The target is an HU family DNA-binding protein from Eubacteriales: MVLIKGGQMKQKIIKPGVVRRIAEKIADEGINIPKETVDICLTAFLDTVADILSEGDSVVLKGYMNIYPKQYKAKEVKNVADQSRVYIPAHYKARIKTGTKLNAACKDLKGEM

The starting design was a 66-residue minibinder: MSSFFRLFKDNGKLVKGFAAAILNHFKKKGDKEQARQFLELMLRTLEREGADEEAIEAVRSALREL

Here is the predicted structure of the unmutated complex.
């Protein structure tokens, strides 16, 4: 649950806020886990995802997201303004594709926000 | 905690990394009993949710290392 002060602007929730909300969800299930332990678990999750991607593998969290390395081929691009050419070597980037539960969470958001 | 562990049920590598981090954390604190309680909760949840065998074995292996 996001508590928006006055509803005047959208907020970015950073890691301590995410940790607090995780601990609250767990407490709602009747389990009291210290925020310090939740924080360590969240860090372990993130670091493990990075390790898996570094091995060339993907992390599939069914319904939520697919996290994978994607290869981009080497190419040259032309700067139209000055006719210079830039070579971009082959590289990998991490990508995330959202799943149905995350997309559905946004379904009822209203127009301009 | 059961909602959180459900995310991991089909990803044994993720479970293995997570279990190792828990072991390391509580070993640093000198609290093997907390590590055991946490890992047993995790194992019980994964078994209840029908997690794949790789995920379950990762937690069982971590428990054996205690």
């Amino acid at each position: 649950m996001v508590l928006i002060k006055g509803g005047q602007m959208k907020q970015k929730i950073i890691k301590p806020g995410v940790v607090r909300r995780i601990a609250e969800k767990i407490a709602d299930e009747g389990i009291n886990i210290p925020k310090e332990t939740v924080d360590i678990c969240l860090t372990a999750f993130l670091d493990t995802v990075a390790d898996i991607l570094s091995e060339g593998d993907s992390v599939v969290l069914k319904g939520y997201m697919n996290i994978y390395p994607k290869q981009y081929k080497a190419k040259e691009v032309k700067n139209v303004a000055d006719q210079s050419r830039v070579y971009i070597p082959a590289h990998y980037k991490a990508r995330i594709k959202t799943g149905t539960k995350l997309n559905a969470a946004c379904k009822d958001l209203k127009g301009e926000m | 905690m059961s909602s959180f562990f459900r995310l991991f049920k089909d990803n044994g590598k993720l479970v293995k990394g997570f279990a190792a981090a828990i072991l390391n954390h509580f070993k640093k604190k000198g609290d093997k009993e907390q590590a055991r309680q946490f890992l047993e909760l995790m194992l019980r949840t994964l078994e209840r949710e029908g997690a794949d065998e790789e995920a379950i074995e990762a937690v069982r292996s971590a428990l054996r290392e205690l």

The site lies mainly along a target helix, where Ile40, Cys41, Ala44, Phe45 and Ile52 offer nonpolar surface among threonines and the acidic Glu36, Asp47, Asp51 and Glu55. Leu61 and Tyr64 sit on nearby strands. All structures and binding outcomes here were predicted by computer, not measured.

The first mutant, S3N/K13H, changed a serine in the binder's first helix and a lysine in its second. The starting design had no reliable docked position, so neither had known contacts. Predicted binding was weaker. The mutant did not dock convincingly either, leaving no structural explanation.

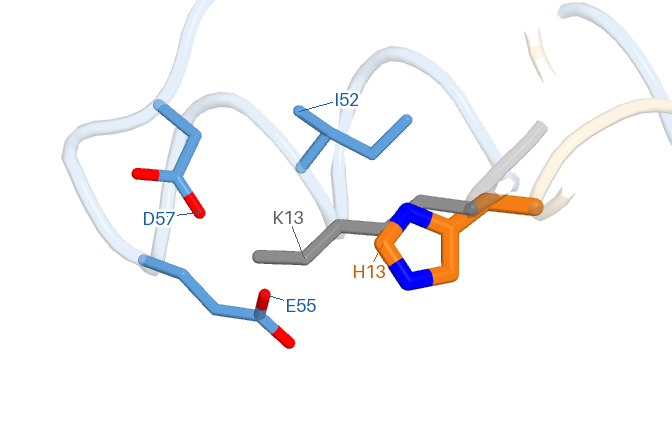
K13H near target Ile52, Glu55 and Asp57, with the old side chain gray, the new one orange and the target's residues blue. The close-ups each come from a single predicted structure, whose polar contacts are dashed; the text counts only contacts that most of the models share.

A20R put a long, positive side chain on the second helix, in place of an alanine with no known partner. Predicted binding hardly moved, and the placement stayed uncertain. The starting sequence remained the working design.

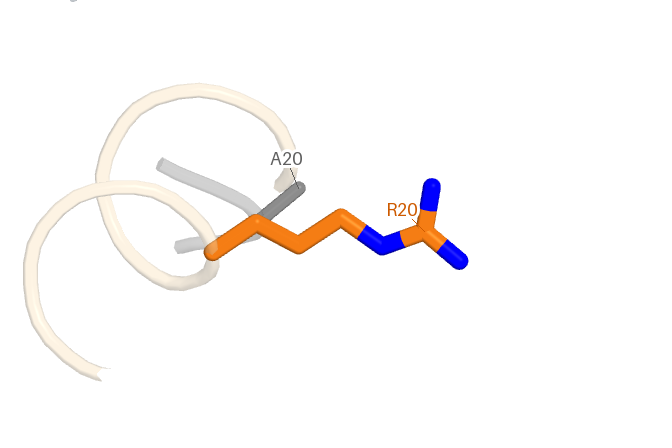
A20R, with no target residue near enough to draw.

L14K swapped a second-helix leucine, also without assignable contacts, for lysine. This weakened predicted binding. Losing a nonpolar side chain may have mattered, but there was no trustworthy complex to show how.

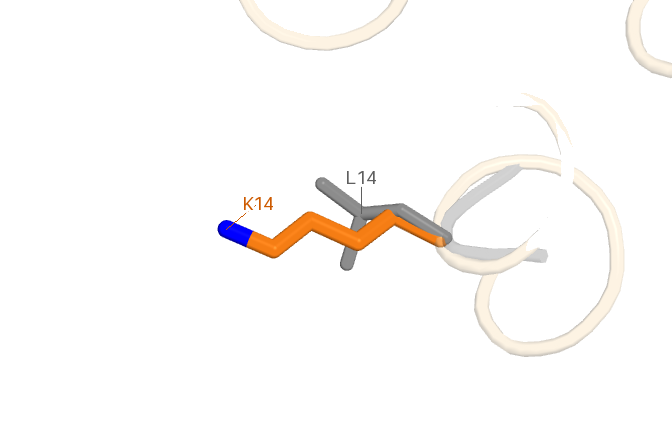
L14K, with the old binder laid onto the new pose and no target residue within drawing range.

N11D introduced a negative charge at a binder loop asparagine whose partners were likewise unknown. The prediction was again for weaker binding. An acid might be unwelcome near an acidic site, though without a settled position that is a guess.

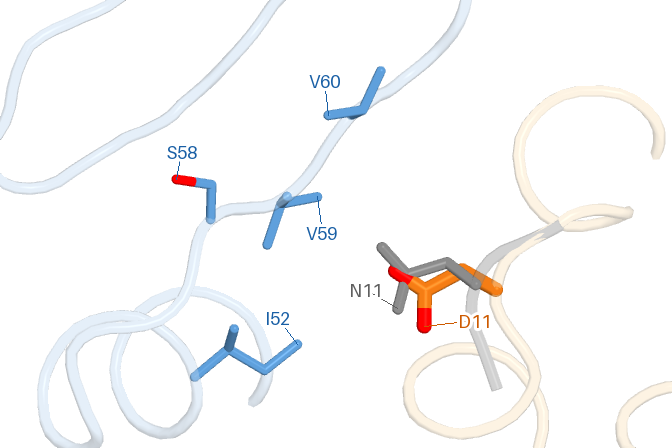
N11D with target Ile52, Ser58, Val59 and Val60.

A21K replaced another second-helix alanine with no established contacts. Predicted binding grew stronger, and the binder now docked in a credible position. Lys21 lay against target Ala44, Asp47 and Thr48 and formed a salt bridge with Asp51. Lysine can rest its hydrocarbon stem on a surface while its charged tip reaches an acid, which probably helped fix the helix in place. This became the working design.

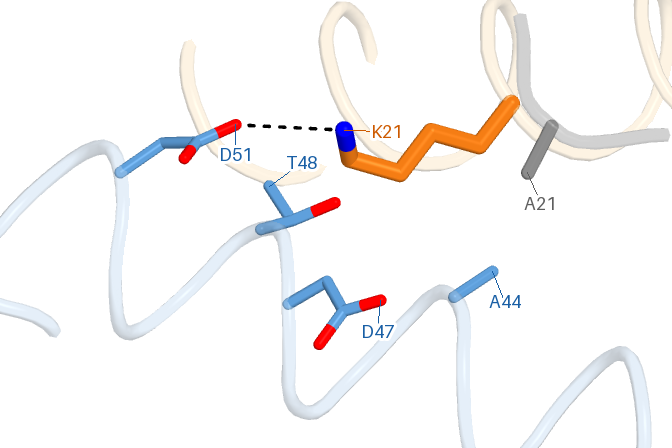
A21K with target Ala44, Asp47, Thr48 and Asp51.

H25R came one helical turn further along, where the binder's histidine rested on target Ile40. Binding was predicted to be weaker. The arginine kept the Ile40 contact and added a salt bridge to Asp47, so the contacts do not explain the loss. An attractive new charge pair does not guarantee a better design.

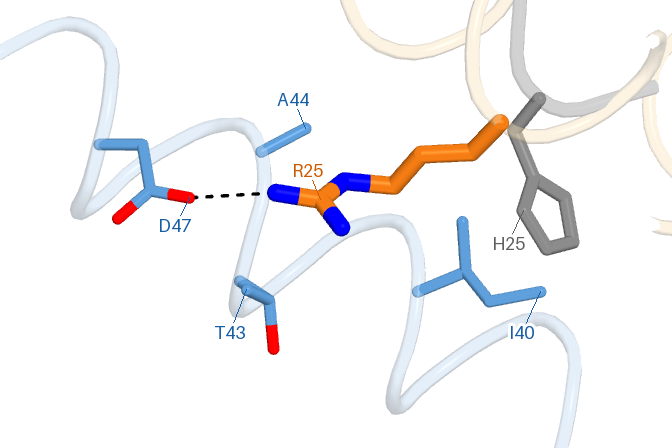
H25R with target Ile40, Thr43, Ala44 and Asp47.

L14A trimmed the binder leucine that, in the docked working design, nestled against target Phe45, Thr48 and Ile52. Predicted binding became much weaker, and the binder no longer had a dependable position. A methyl group presumably could not fill the space the leucine had occupied, suggesting that this residue anchors the interface.

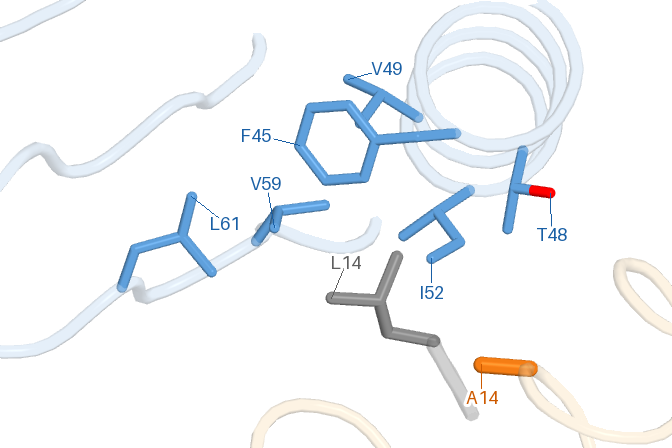
L14A with target Phe45, Thr48, Val49, Ile52, Val59 and Leu61.

H25R/F26L changed two neighbors on the second helix. His25 had touched target Ile40, and Phe26 had touched Thr37. Together they made predicted binding much stronger. Arg25 bridged to Asp47 and lay on Ile40 and Ala44, while Leu26 reached both Thr37 and Ile40. The binder's Lys29 also settled against target Glu36 and Ile40, although Lys21 lost its packing with Thr48.

Since H25R alone had hurt, F26L made the difference when arginine was present, perhaps because the smaller leucine let this end of the helix sit better. F26L was not tested by itself. Both mutations joined the working design.

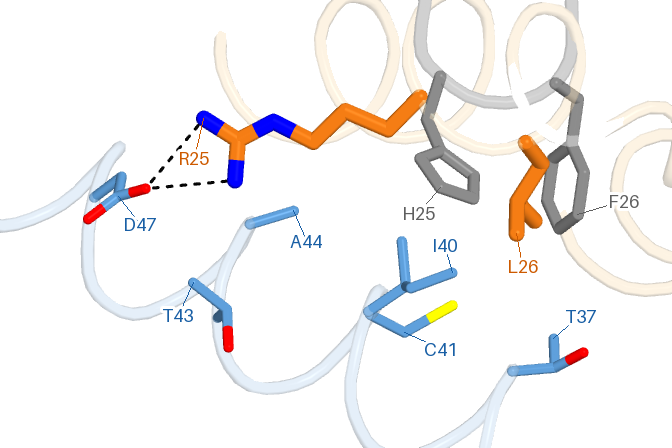
H25R/F26L with target Thr37, Ile40, Cys41, Thr43, Ala44 and Asp47.

F38V shrank a third-helix phenylalanine that leaned on target Cys41. The result was stronger predicted binding. Valine still touched Cys41, and elsewhere the binder's Lys21 gained a hydrogen bond to Thr48, while Ile22 met Ala44 and Arg25 left it. The ring may have been bulkier than this spot needed. The mutation was carried forward, making the working design A21K/H25R/F26L/F38V.

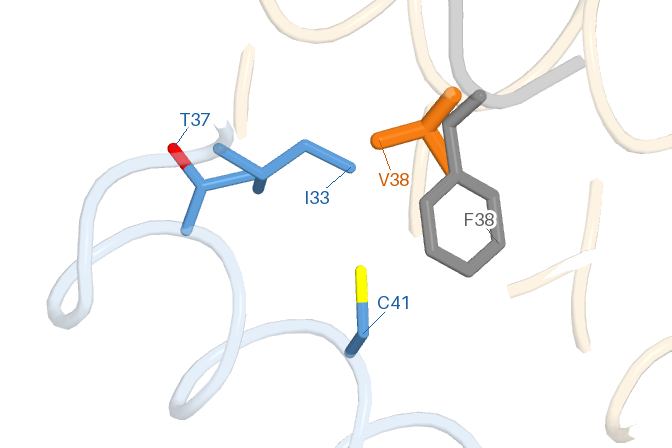
F38V with target Ile33, Thr37 and Cys41.

F8I/L26I placed isoleucine in both the first and second helices, where Phe8 had contacted target Phe45 and Leu26 had contacted Ile40. Predicted binding was far weaker. Ile26 held on to Ile40, but Ile8 only grazed Leu61. The binder also lost the hydrogen bond from Lys21 to Thr48 and the contact between its Gln34 and target Pro34. Isoleucine branches close to the backbone and may have fitted poorly at either position; the pair cannot tell us which.

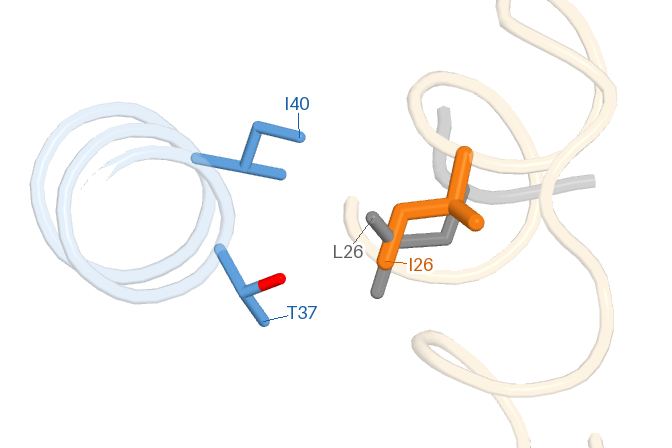
L26I with target Thr37 and Ile40.

F18Y added a hydroxyl to a central binder residue, which lay across target Cys41, Ala44 and Phe45 and made a backbone hydrogen bond with Thr48. There was little change in predicted binding. Tyr18 packed against Ala44, Phe45 and Thr48 and hydrogen-bonded to the backbone of Cys41, while the binder's Leu14 lost touch with Phe45. Gains and losses seem to have balanced, and the working design kept phenylalanine.

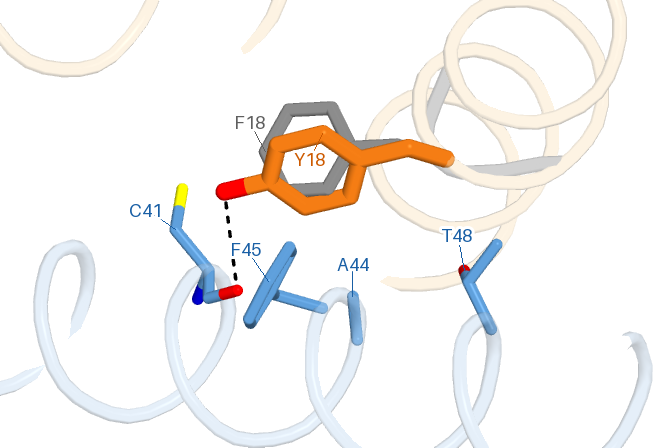
F18Y with target Cys41, Ala44, Phe45 and Thr48.

L14H put a polar ring in place of the binder leucine resting on target Phe45, Thr48 and Ile52. Much weaker predicted binding followed. Of those partners, histidine kept only Ile52. The binder's Lys13 also lost Ile52 and its salt bridge to Glu55, and Phe18 came away from Cys41. Lysine, alanine and histidine had now all done worse than leucine, which suggests that position 14 needs both bulk and a nonpolar surface.

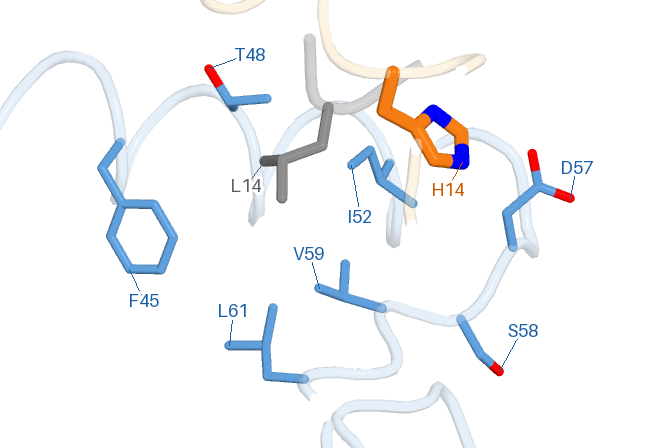
L14H with target Phe45, Thr48, Ile52, Asp57, Ser58, Val59 and Leu61.

F8L exchanged the first-helix ring that touched target Phe45 for leucine. Predicted binding stayed about level, and the mutation was not kept. Leu8 merely brushed Phe45 and Leu61, so close aromatic packing here appears dispensable. That hints that the loss with F8I/L26I came from isoleucine's shape or from position 26, more than from removing the ring.

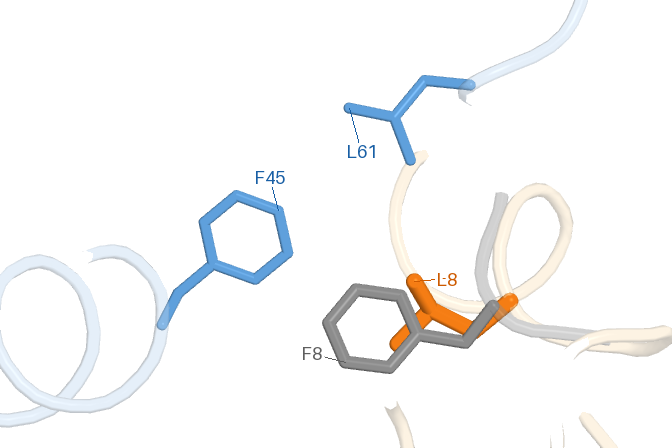
F8L with target Phe45 and Leu61.

L7V/V38P altered the first-helix leucine touching target Tyr64 and the third-helix valine touching Cys41. Binding was predicted to be far weaker. Both contacts survived, with Val7 adding Leu61 and Pro38 adding Thr37, though the binder's Gln34 left Pro34 and Lys21 lost its hydrogen bond to Thr48. Proline lacks the backbone NH that a helix relies on and is a plausible culprit, but neither mutation was tried alone.

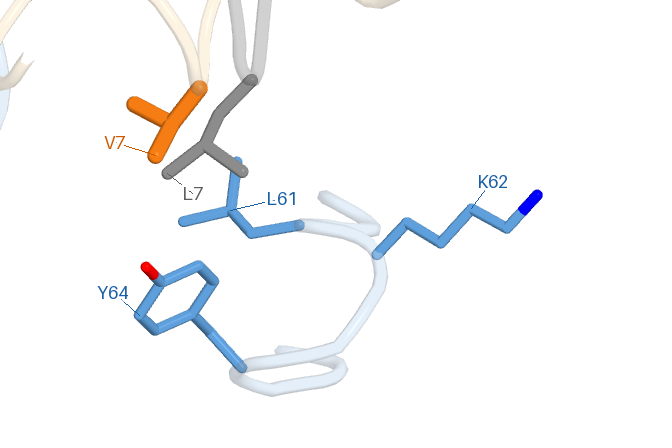
L7V with target Leu61, Lys62 and Tyr64.

K29T shortened a lysine late in the second helix that formed a salt bridge with target Glu36 and lay against Ile40. Predicted binding was essentially unchanged. Threonine made no lasting contact with the target, so this salt bridge at the edge of the site probably contributed little. The working design kept its lysine.

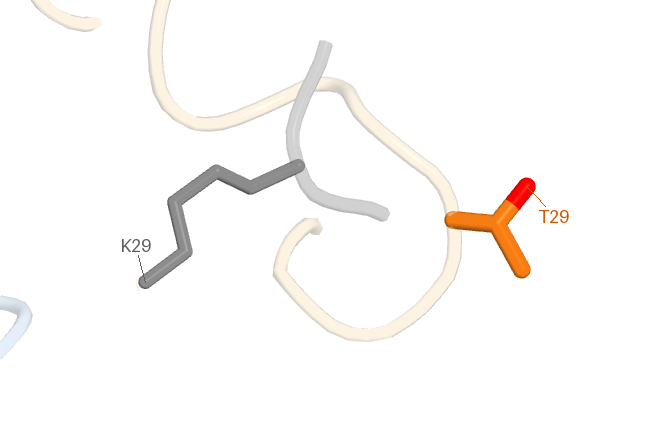
K29T, with the old binder laid onto the new pose and no target residue close enough to show.

K21A/R25H restored two of the binder's starting residues. Lys21 had packed against target Ala44 and Asp47, hydrogen-bonded to Thr48 and paired with Asp51, while Arg25 had paired with Asp47. The reversal left predicted binding much weaker. Ala21 touched only Ala44, His25 returned to Ile40, and both salt bridges were gone. This fits the earlier gain from A21K, although it does not reveal Arg25's own share.

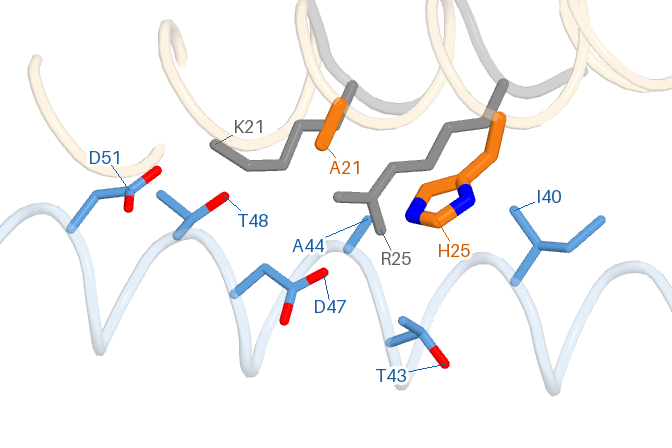
K21A/R25H with target Ile40, Thr43, Ala44, Asp47, Thr48 and Asp51.

F18K/R25K put lysines at two second-helix positions: the phenylalanine covering target Cys41, Ala44 and Phe45, and the arginine paired with Asp47. Predicted binding weakened sharply, and no reliable docked position remained. R25K preserves the charge, so placing a charge on the nonpolar patch under residue 18 is the likelier cause, though the two were not separated.

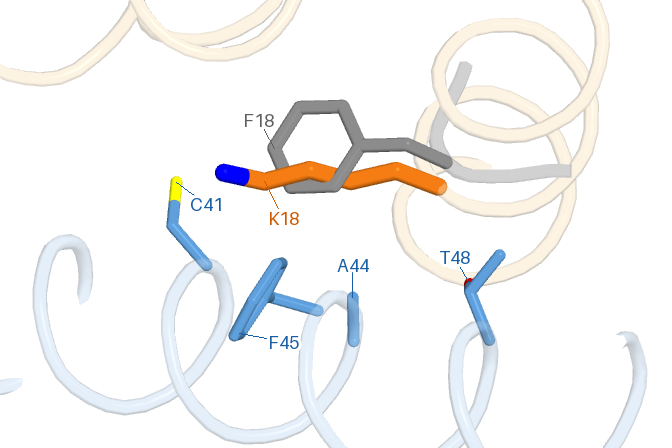
F18K with target Cys41, Ala44, Phe45 and Thr48.

The best design overall was A21K/H25R/F26L/F38V, with a confidently modelled interface and much stronger predicted binding than the start: MSSFFRLFKDNGKLVKGFAAKILNRLKKKGDKEQARQVLELMLRTLEREGADEEAIEAVRSALREL

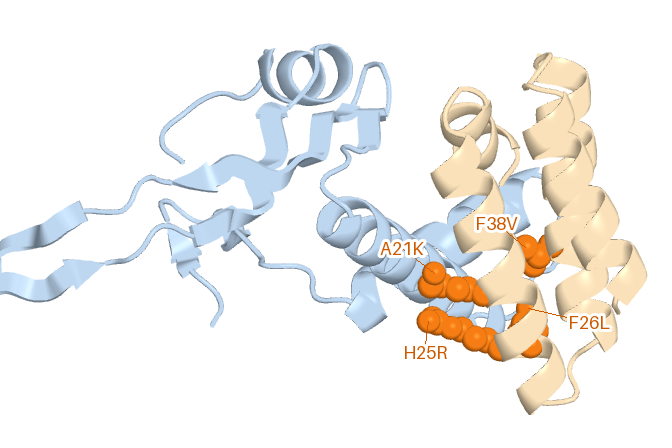
The whole final complex, with the target pale blue, the binder pale orange and the side chains that differ from the start as orange spheres.

For this target, the predictions favor a binder helix with a nonpolar center flanked by positive charges. Binder position 14 is best served by leucine against target Phe45, Thr48 and Ile52, and position 18 by an aromatic ring, phenylalanine or tyrosine, over Ala44 and Phe45. Lysine at 21 reaches target Asp51 and Thr48. Arginine at 25 pairs with Asp47, but was favored only alongside leucine at 26, which covers Ile40. At 38, a compact valine suits target Cys41 better than phenylalanine.

Binder positions 8 and 29 are more forgiving, accepting leucine and threonine respectively. The predictions argue against small, polar or charged residues at 14 and against giving up the charges at 21 and 25 together. Less certainly, because they appeared only in double mutants, they also discourage lysine at 18, proline at 38 and isoleucines at 8 and 26.